# Nanobody substitutions at a nitroreductase interface

The target is a nitroreductase from the Terrabacteria group.

Target sequence: MAREDLDFCYLTTVGRKSGLARTIEIWFGRERDTVYLLSGGGEEAHWVQNLQADHRVSVKLGRNTYLGTGRLISDREEDAKARRLLAAKYEEWVPGRRLSSWARNSLPIAVDLETAPVRPRTRSARPGG

Starting nanobody, numbered sequentially rather than by an antibody scheme: QVQLQESGGGLVQAGGSLRLSCAASGRTSRILSVGWFRQAPGKEREFVAAIDVFEDFTKYVDSVKGRFTISRDNSKNTVYLEMNSLKPEDTAVYYCGAAKRPFSDYDSLSRYDYWGQGTQVTVSS

The two are predicted to dock like this:
């Protein structure tokens, strides 16, 4: 509960114009090997546009970084699950309450994580930045 | 537990520029979005601009698009409003609000958990 409950993940996408890695700190929910995100900016958000142009992403969860595949959620049940998971985690939502405008109106995105985290090469010996 | 302090207001001629600052102190790690609002005499407080600090996504009321820019300095917990090509209609007390939730309902006063005390902007013709 306490230490493994992360407030943020760090999502890295490839900038569609620059080709450079772009990393954001963002709210997330996790179920098994899937990370769920909600974008208030929707398809106008640069990270969403980057993810749609190149679905290969990475997600840092605590000390671990995972490669993953980003996707817009199209399945109705998965859509509802993503919204409820983030609302419950961050907005104290419980069944029976109305979802907030953010949870209802944001664009839901899933990242399917690869099972094993990326192994750091020599970076464990250097302070991260 | 968050305190907000606006600064940078003042008197400026029409066509001029000002830069407002909203400095946050206290438990700022939970601030996920910041909005600027303004209130002219005899009017309701109205939305000006907002920023989601995660997505760096911004929104503006139409009347300020192209003239105002909202931005954030991550190293100082400060959000800025750059105001260019100022008009007498921009005269108001400007308030910053901060929310513990991401960019949603950004133009609704009720979504902001903390408010500053405001800074006066006066644009003379």
């Amino acid at each position: 509960m306490a230490r493994e409950d992360l407030d943020f993940c760090y999502l890295t996408t490839v900038g569609r114009k620059s080709g450079l890695a772009r990393t954001i700190e963002i709210w997330f929910g996790r179920e098994r090997d899937t990370v769920y995100l909600l974008s208030g900016g929707g398809e106008e958000a640069h990270w969403v546009q980057n993810l749609q142009a190149d679905h290969r992403v990475s997600v840092k969860l605590g000390r671990n970084t995972y490669l993953g595949t980003g996707r817009l959620i199209s399945d109705r049940e998965e859509d509802a699950k993503a919204r409820r998971l983030l609302a419950a985690k961050y907005e104290e939502w419980v069944p029976g309450r109305r979802l907030s405008s953010w949870a209802r109106n944001s664009l839901p995105i899933a990242v399917d994580l690869e099972t094993a985290p990326v192994r750091p090469r020599t970076r464990s010996a250097r302070p991260g930045g | 537990q968050v305190q907000l302090q606006e600064s940078g207001g003042g008197l400026v001629q029409a066509g001029g520029s000002l830069r407002l600052s909203c400095a946050a102190s206290g438990r700022t790690s939970r601030i996920l979005s910041v909005g600027w609002f303004r209130q002219a005499p005899g009017k309701e407080r109205e939305f000006v601009a907002a920023i989601d600090v995660f997505e760096d996504f911004t929104k503006y009321v139409d009347s300020v698009k192209g003239r105002f820019t909202i931005s954030r300095d991550n190293s100082k917990n400060t959000v800025y409003l750059e105001m260019n090509s100022l008009k007498p209609e921009d005269t108001a007390v400007y308030y910053c609000g901060a929310a513990k939730r991401p960019f949603s309902d950004y133009d609704s006063l009720s979504r902001y958990d903390y408010w500053g005390q405001g800074t006066q902007v006066t644009v003379s013709s």

All structures and changes in binding here are computed predictions, not measurements.

## CDR3 and the CDR2 tip

The first design carries R111E in CDR3, and the modelled interface improves. Both the old arginine and the new glutamate only graze target Ser101, so the contacts do not explain the gain. The charge reversal may act through longer-range electrostatics. This design becomes the parent, on which new substitutions are made and judged.

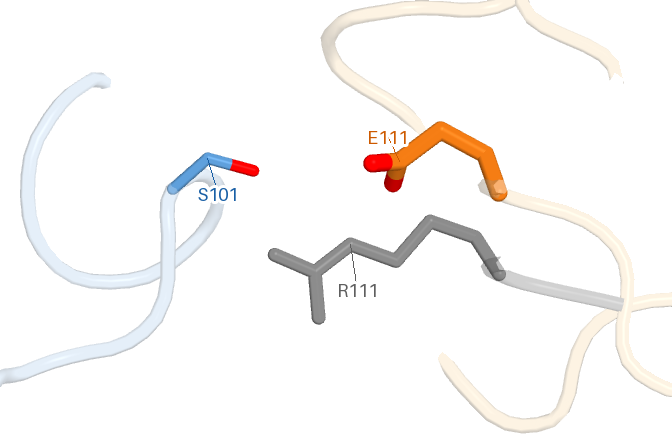
R111E beside target Ser101, with the old side chain in gray, the new one in orange and the target in blue. Here and below, any dashes link polar atoms that lie close in one sampled model; the text goes by what most predictions agree on, which may be fewer bonds.

Next comes F54P/D107G, whose predicted effect is strongly negative. In the parent, binder Phe54 in CDR2 rests against target Phe8, Glu25, Ile26 and Trp27, while binder Asp107 in CDR3 has no lasting contact. The variant cannot be placed reliably on the target. Proline restricts a backbone and glycine loosens it, so the loops may change shape, but neither substitution can be singled out. The parent stays.

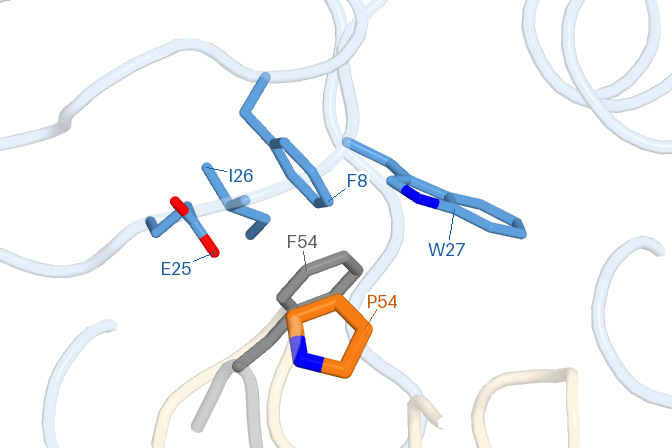
F54P with target Phe8, Glu25, Ile26 and Trp27.

With F54P/F103L, the predicted effect is positive. Binder Pro54 gives up the aromatic packing and only brushes target Ile24, Glu25 and Ile26. In CDR3, Leu103 skims target Gly40 and Trp102, as the phenylalanine did. Elsewhere, binder Tyr106 settles against target Gly40, and binder Arg101 loses its salt bridge to target Glu91. The gain may come from a small rearrangement of the loops, and the result shows that F54P is tolerated in some combinations. Both substitutions enter the parent.

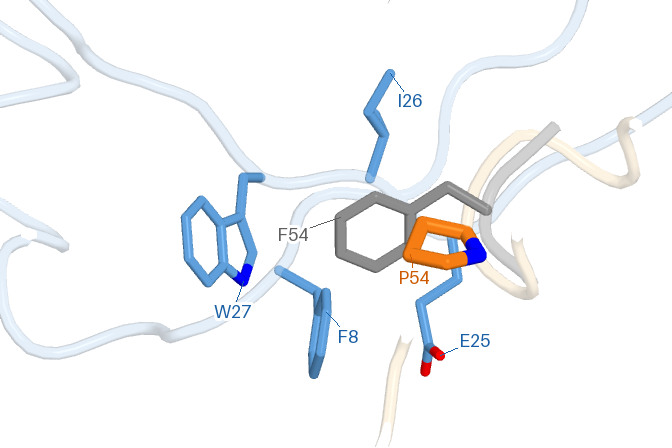
F54P alongside target Phe8, Glu25, Ile26 and Trp27.

## Around target Trp27 and the Gly41 loop

L32F/F57L follows, and the modelled interface deteriorates sharply. The parent's Leu32, in CDR1, lies against target Phe8 and Trp27, while its Phe57, in CDR2, covers the target loop residues Gly41, Glu44 and Ala45. No dependable binding mode emerges for the variant. A ring at 32 might crowd the target's aromatics, or leucine at 57 might cover the loop less well than a flat ring. Neither is kept.

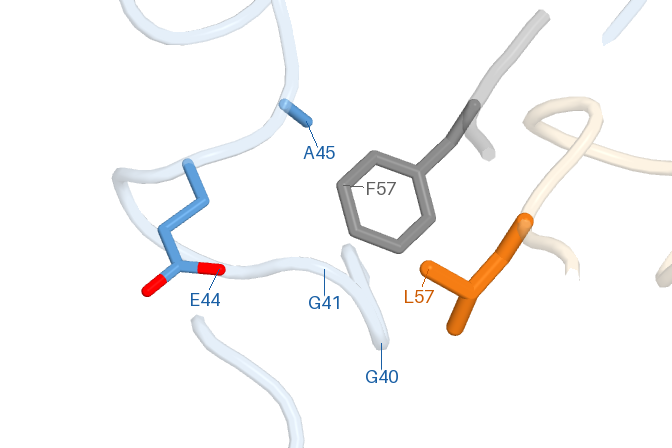
F57L with target Gly40, Gly41, Glu44 and Ala45.

The CDR3 pair R101W/S104R has a large negative predicted effect. Beforehand, binder Arg101 lightly touches target Trp27 and Glu91, and binder Ser104 hydrogen-bonds to the backbone of target Ser101. Afterwards the nanobody's position is uncertain. Serine can make such a bond in little space, so the much longer arginine may not fit, although the tryptophan could equally be responsible. The parent is unchanged.

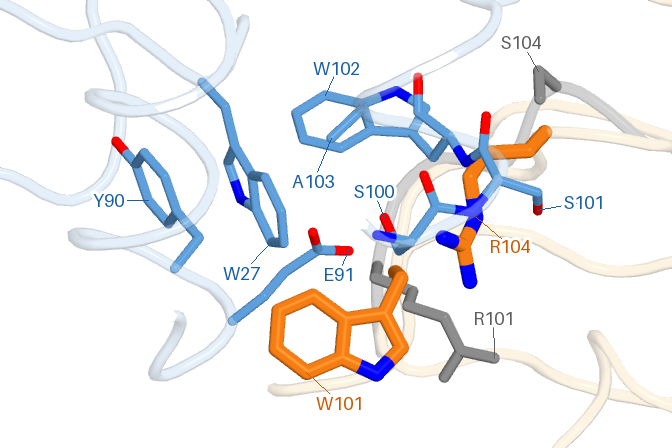
R101W/S104R laid onto the parent's pose, with target residues including Trp27, Glu91, Ser101 and Trp102.

For L32D/R101L, the modelled interface deteriorates severely. No trustworthy complex is predicted, so any explanation rests on the parent's contacts. Binder Asp32 would put a charge where leucine meets target Phe8 and Trp27, probably a costly place to shed water. Binder Leu101 would also remove the positive charge near target Glu91. The design is dropped.

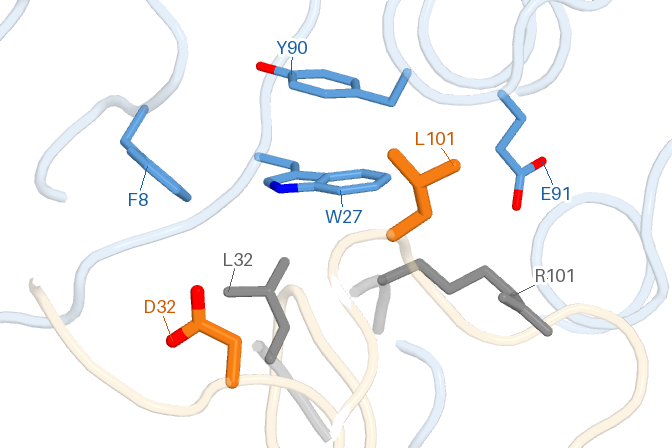
L32D/R101L with target Phe8, Trp27, Tyr90 and Glu91.

S108D on its own leaves the modelled interface essentially unchanged. This CDR3 position makes no persistent contact with the target as either serine or aspartate, which fits its indifference to the added charge. The parent keeps Ser108.

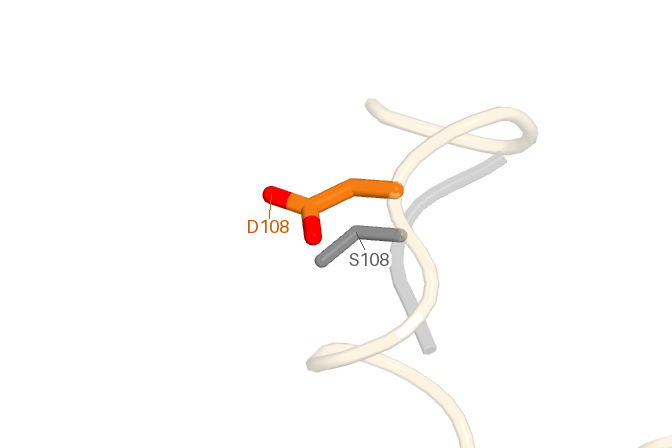
S108D, with no target residue near enough to draw.

Combining L32M/F57Y/R101S across all three CDRs gives a strongly negative predicted effect. The design puts a more flexible chain at the site facing target Phe8 and Trp27, adds a hydroxyl to the ring over the target's Gly41 loop, and removes the arginine near target Glu91. Its placement is too uncertain to yield new contacts. Every replacement of binder Arg101 so far has come with other substitutions, so that residue's own importance is unresolved. The parent stands.

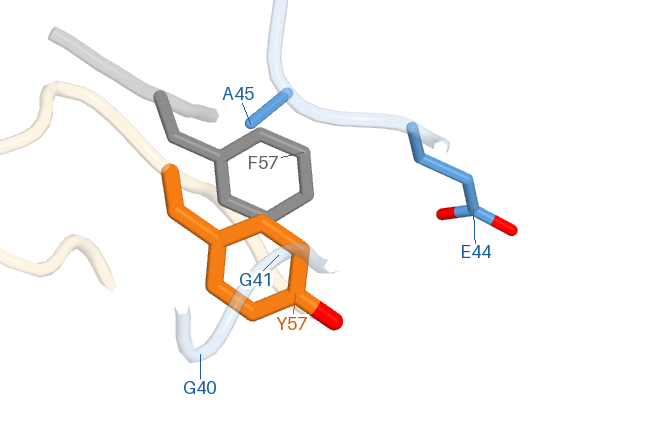
F57Y with target Gly40, Gly41, Glu44 and Ala45.

L32I/D56G/D107G also spans all three CDRs, and the modelled interface improves. Binder Ile32 keeps leucine's contact with target Trp27 but lets go of Phe8, which binder Val53 now meets. Binder Pro54 comes to rest on target Trp27, and their backbones form a hydrogen bond. Binder position 107 has no steady partner before or after.

Some contacts are given up. D56G removes a CDR2 salt bridge to target Arg22, and binder Arg30 loses one to target Asp7. Packing is also lost between binder Glu55 and target Trp47, and between binder Tyr106 and target Gly40. Glycine at 56 may let CDR2 seat more closely, but the three substitutions are not separated, and all pass into the parent. It now holds both F54P and D107G, the pair that fared so poorly earlier, so their effect evidently depends on the surrounding sequence.

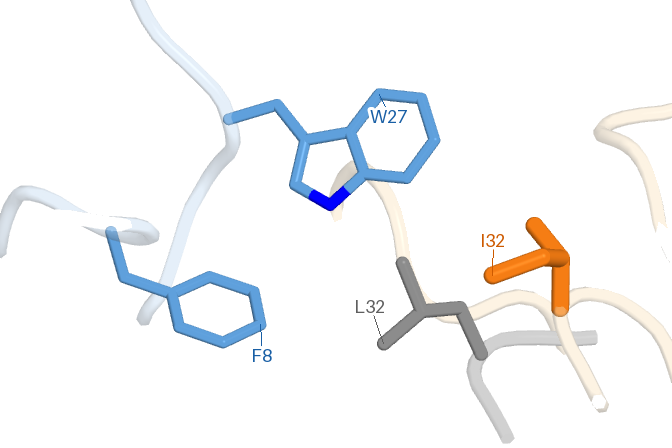
L32I with target Phe8 and Trp27.

## The polar site at target Ser39 and the nearby tryptophans

Within CDR2, E55Y/K59N has a very negative predicted effect. The parent's Glu55 sits against target Ile26 and Ser39, and hydrogen-bonds to Ser39, Trp47 and the backbone of Gly40 and Gly41. Binder Lys59 forms a salt bridge with target Glu44. The variant finds no reliable placement. A carboxylate suits such a cluster of hydrogen-bond donors, and a bulky tyrosine probably cannot stand in for it, while neutral asparagine cannot keep the salt bridge. Neither substitution is carried forward.

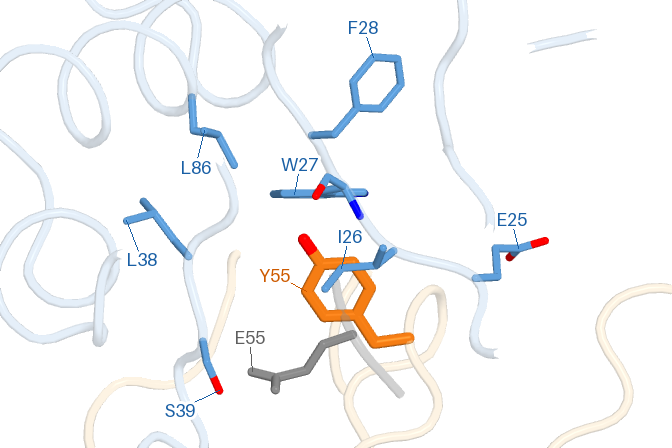
E55Y laid onto the parent's pose, with target residues including Ile26, Trp27, Leu38 and Ser39.

With the single CDR3 substitution P102S, the modelled interface deteriorates greatly. Binder Pro102 nestles against target Trp27 and Trp102, whereas serine keeps only a glancing contact with target Trp102. The nanobody shifts, and its Val53 leaves target Phe8. Here the loss belongs to one substitution. Proline's nonpolar ring pairs well with aromatic faces and stiffens a loop, and serine probably gives up both advantages. Pro102 stays.

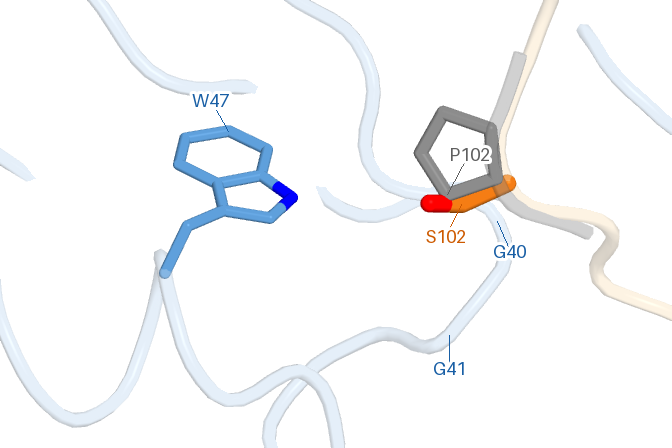
P102S, with the parent laid onto the new pose, and target Gly40, Gly41 and Trp47.

The predicted effect of V53L/P54L/T58A, all in CDR2, is negative. Binder Leu53 lacks valine's contact with target Phe8. Binder Leu54 reaches target Phe8, Glu25 and Ile26, but loses proline's packing and backbone hydrogen bond with Trp27. Position 58 has no steady contact either way. Binder Glu55 also stops packing against target Ile26, and binder Phe57 against target Ala45, suggesting that the loop sits less snugly. The parent is retained.

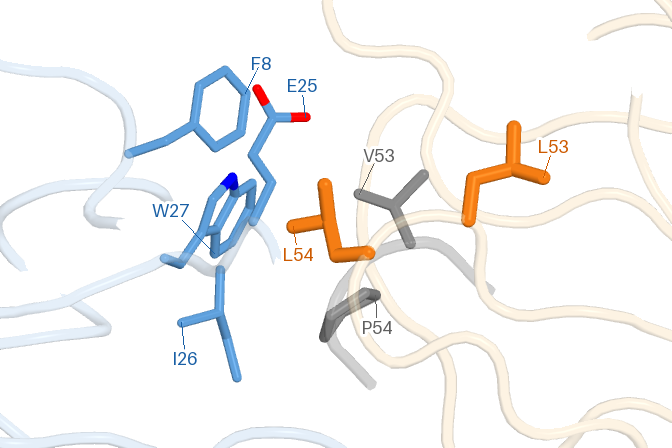
V53L/P54L, with the parent laid onto the new pose, and target Phe8, Glu25, Ile26 and Trp27.

Under E55Q/P102L/S104A, the modelled interface deteriorates steeply. There is no credible pose from which to read new contacts. Binder Gln55 keeps glutamate's size but loses its charge and swaps an acceptor oxygen for a donor group, which may suit the target's Ser39 site poorly. The design also replaces the proline against target Trp27 and Trp102, and trims binder Ser104, which in this parent leans on target Ser101. Since replacing that proline alone can be very costly, the loss cannot be pinned on E55Q. All three are discarded.

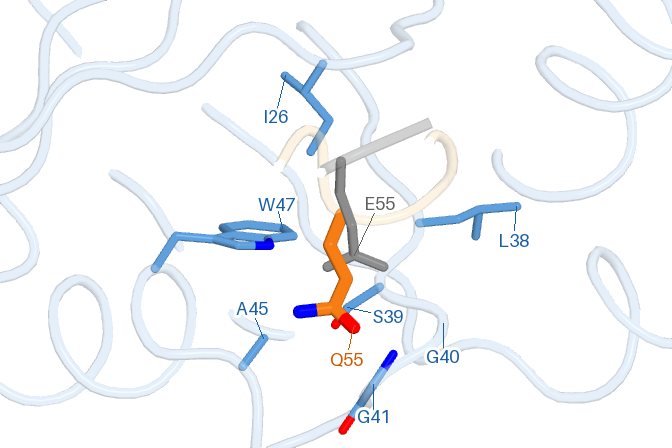
E55Q with target residues including Ile26, Ser39, Gly40, Gly41 and Trp47.

P54L/L103I yields a strongly negative predicted effect. Binder Leu54 trades proline's packing and backbone bond with target Trp27 for contacts with Phe8 and Glu25. Binder position 103 stays marginal, grazing target Trp102 as leucine and both Gly40 and Trp102 as isoleucine. Binder Glu111 gains a hydrogen bond to target Ser101, but binder Val53 and Glu55 lose their packing against target Phe8 and Ile26, respectively. Both Leu54 designs share these losses, which suggests that proline helps seat the loop in this parent. The pair is not kept.

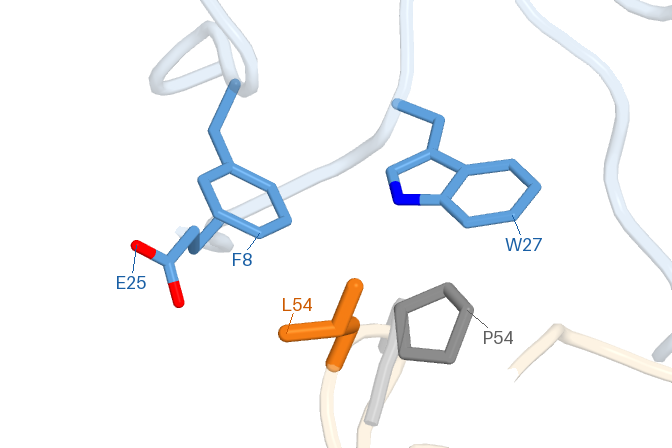
P54L, with the parent laid onto the new pose, and target Phe8, Glu25 and Trp27.

With I32L/E55Y/S104L, the modelled interface deteriorates by a wide margin. The variant has no well-defined position on the target. Leucine at binder position 32, beside target Trp27, was tolerated in earlier parents. The likelier causes are therefore the loss of binder Glu55's hydrogen bonds or the bulkier Leu104 beside target Ser101, though the design does not separate them. The parent remains.

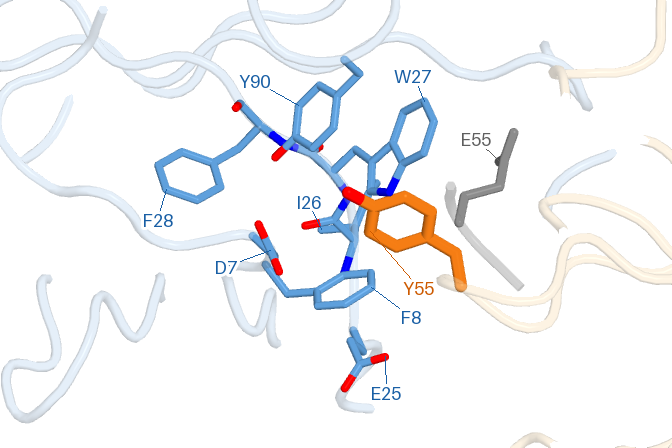
E55Y laid onto the parent's pose, with target residues including Phe8, Glu25, Ile26 and Trp27.

## The interface as a whole

The best design overall carries L32I/F54P/D56G/F103L/D107G/R111E. Its modelled interface is confidently predicted and greatly improved over the start.

Final nanobody: QVQLQESGGGLVQAGGSLRLSCAASGRTSRIISVGWFRQAPGKEREFVAAIDVPEGFTKYVDSVKGRFTISRDNSKNTVYLEMNSLKPEDTAVYYCGAAKRPLSDYGSLSEYDYWGQGTQVTVSS

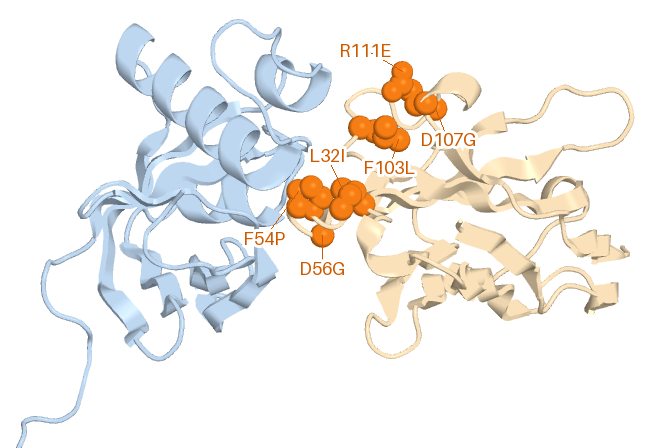
The final complex, with the target in pale blue, the binder in pale orange and side chains that differ from the start as orange spheres.

The predictions favor compact nonpolar side chains around the target's aromatics. Binder Ile32, Pro54 and Pro102 gather around target Trp27, Pro102 also meets target Trp102, and binder Val53 covers target Phe8. Proline at 102 has the most direct support, while proline at 54 is favored in a loop that lets its backbone bond to target Trp27.

On the polar side, the favored designs keep a carboxylate at binder position 55 for target Ser39, Trp47 and the Gly40 and Gly41 backbone. They also keep the flat ring of Phe57 over the target loop and the positive charge of Lys59 beside target Glu44, though these three positions were changed only in combinations. At the edge of the interface, glutamate is preferred to arginine at binder position 111.

The predictions argue against serine at binder position 102 and, less directly, against leucine at 54, a neutral residue at 55, a charge or aromatic ring at 32, bulk at 104 and replacing Arg101. Some salt bridges can be given up in a design that improves overall, and substitutions to proline or glycine are best judged together with the rest of the sequence.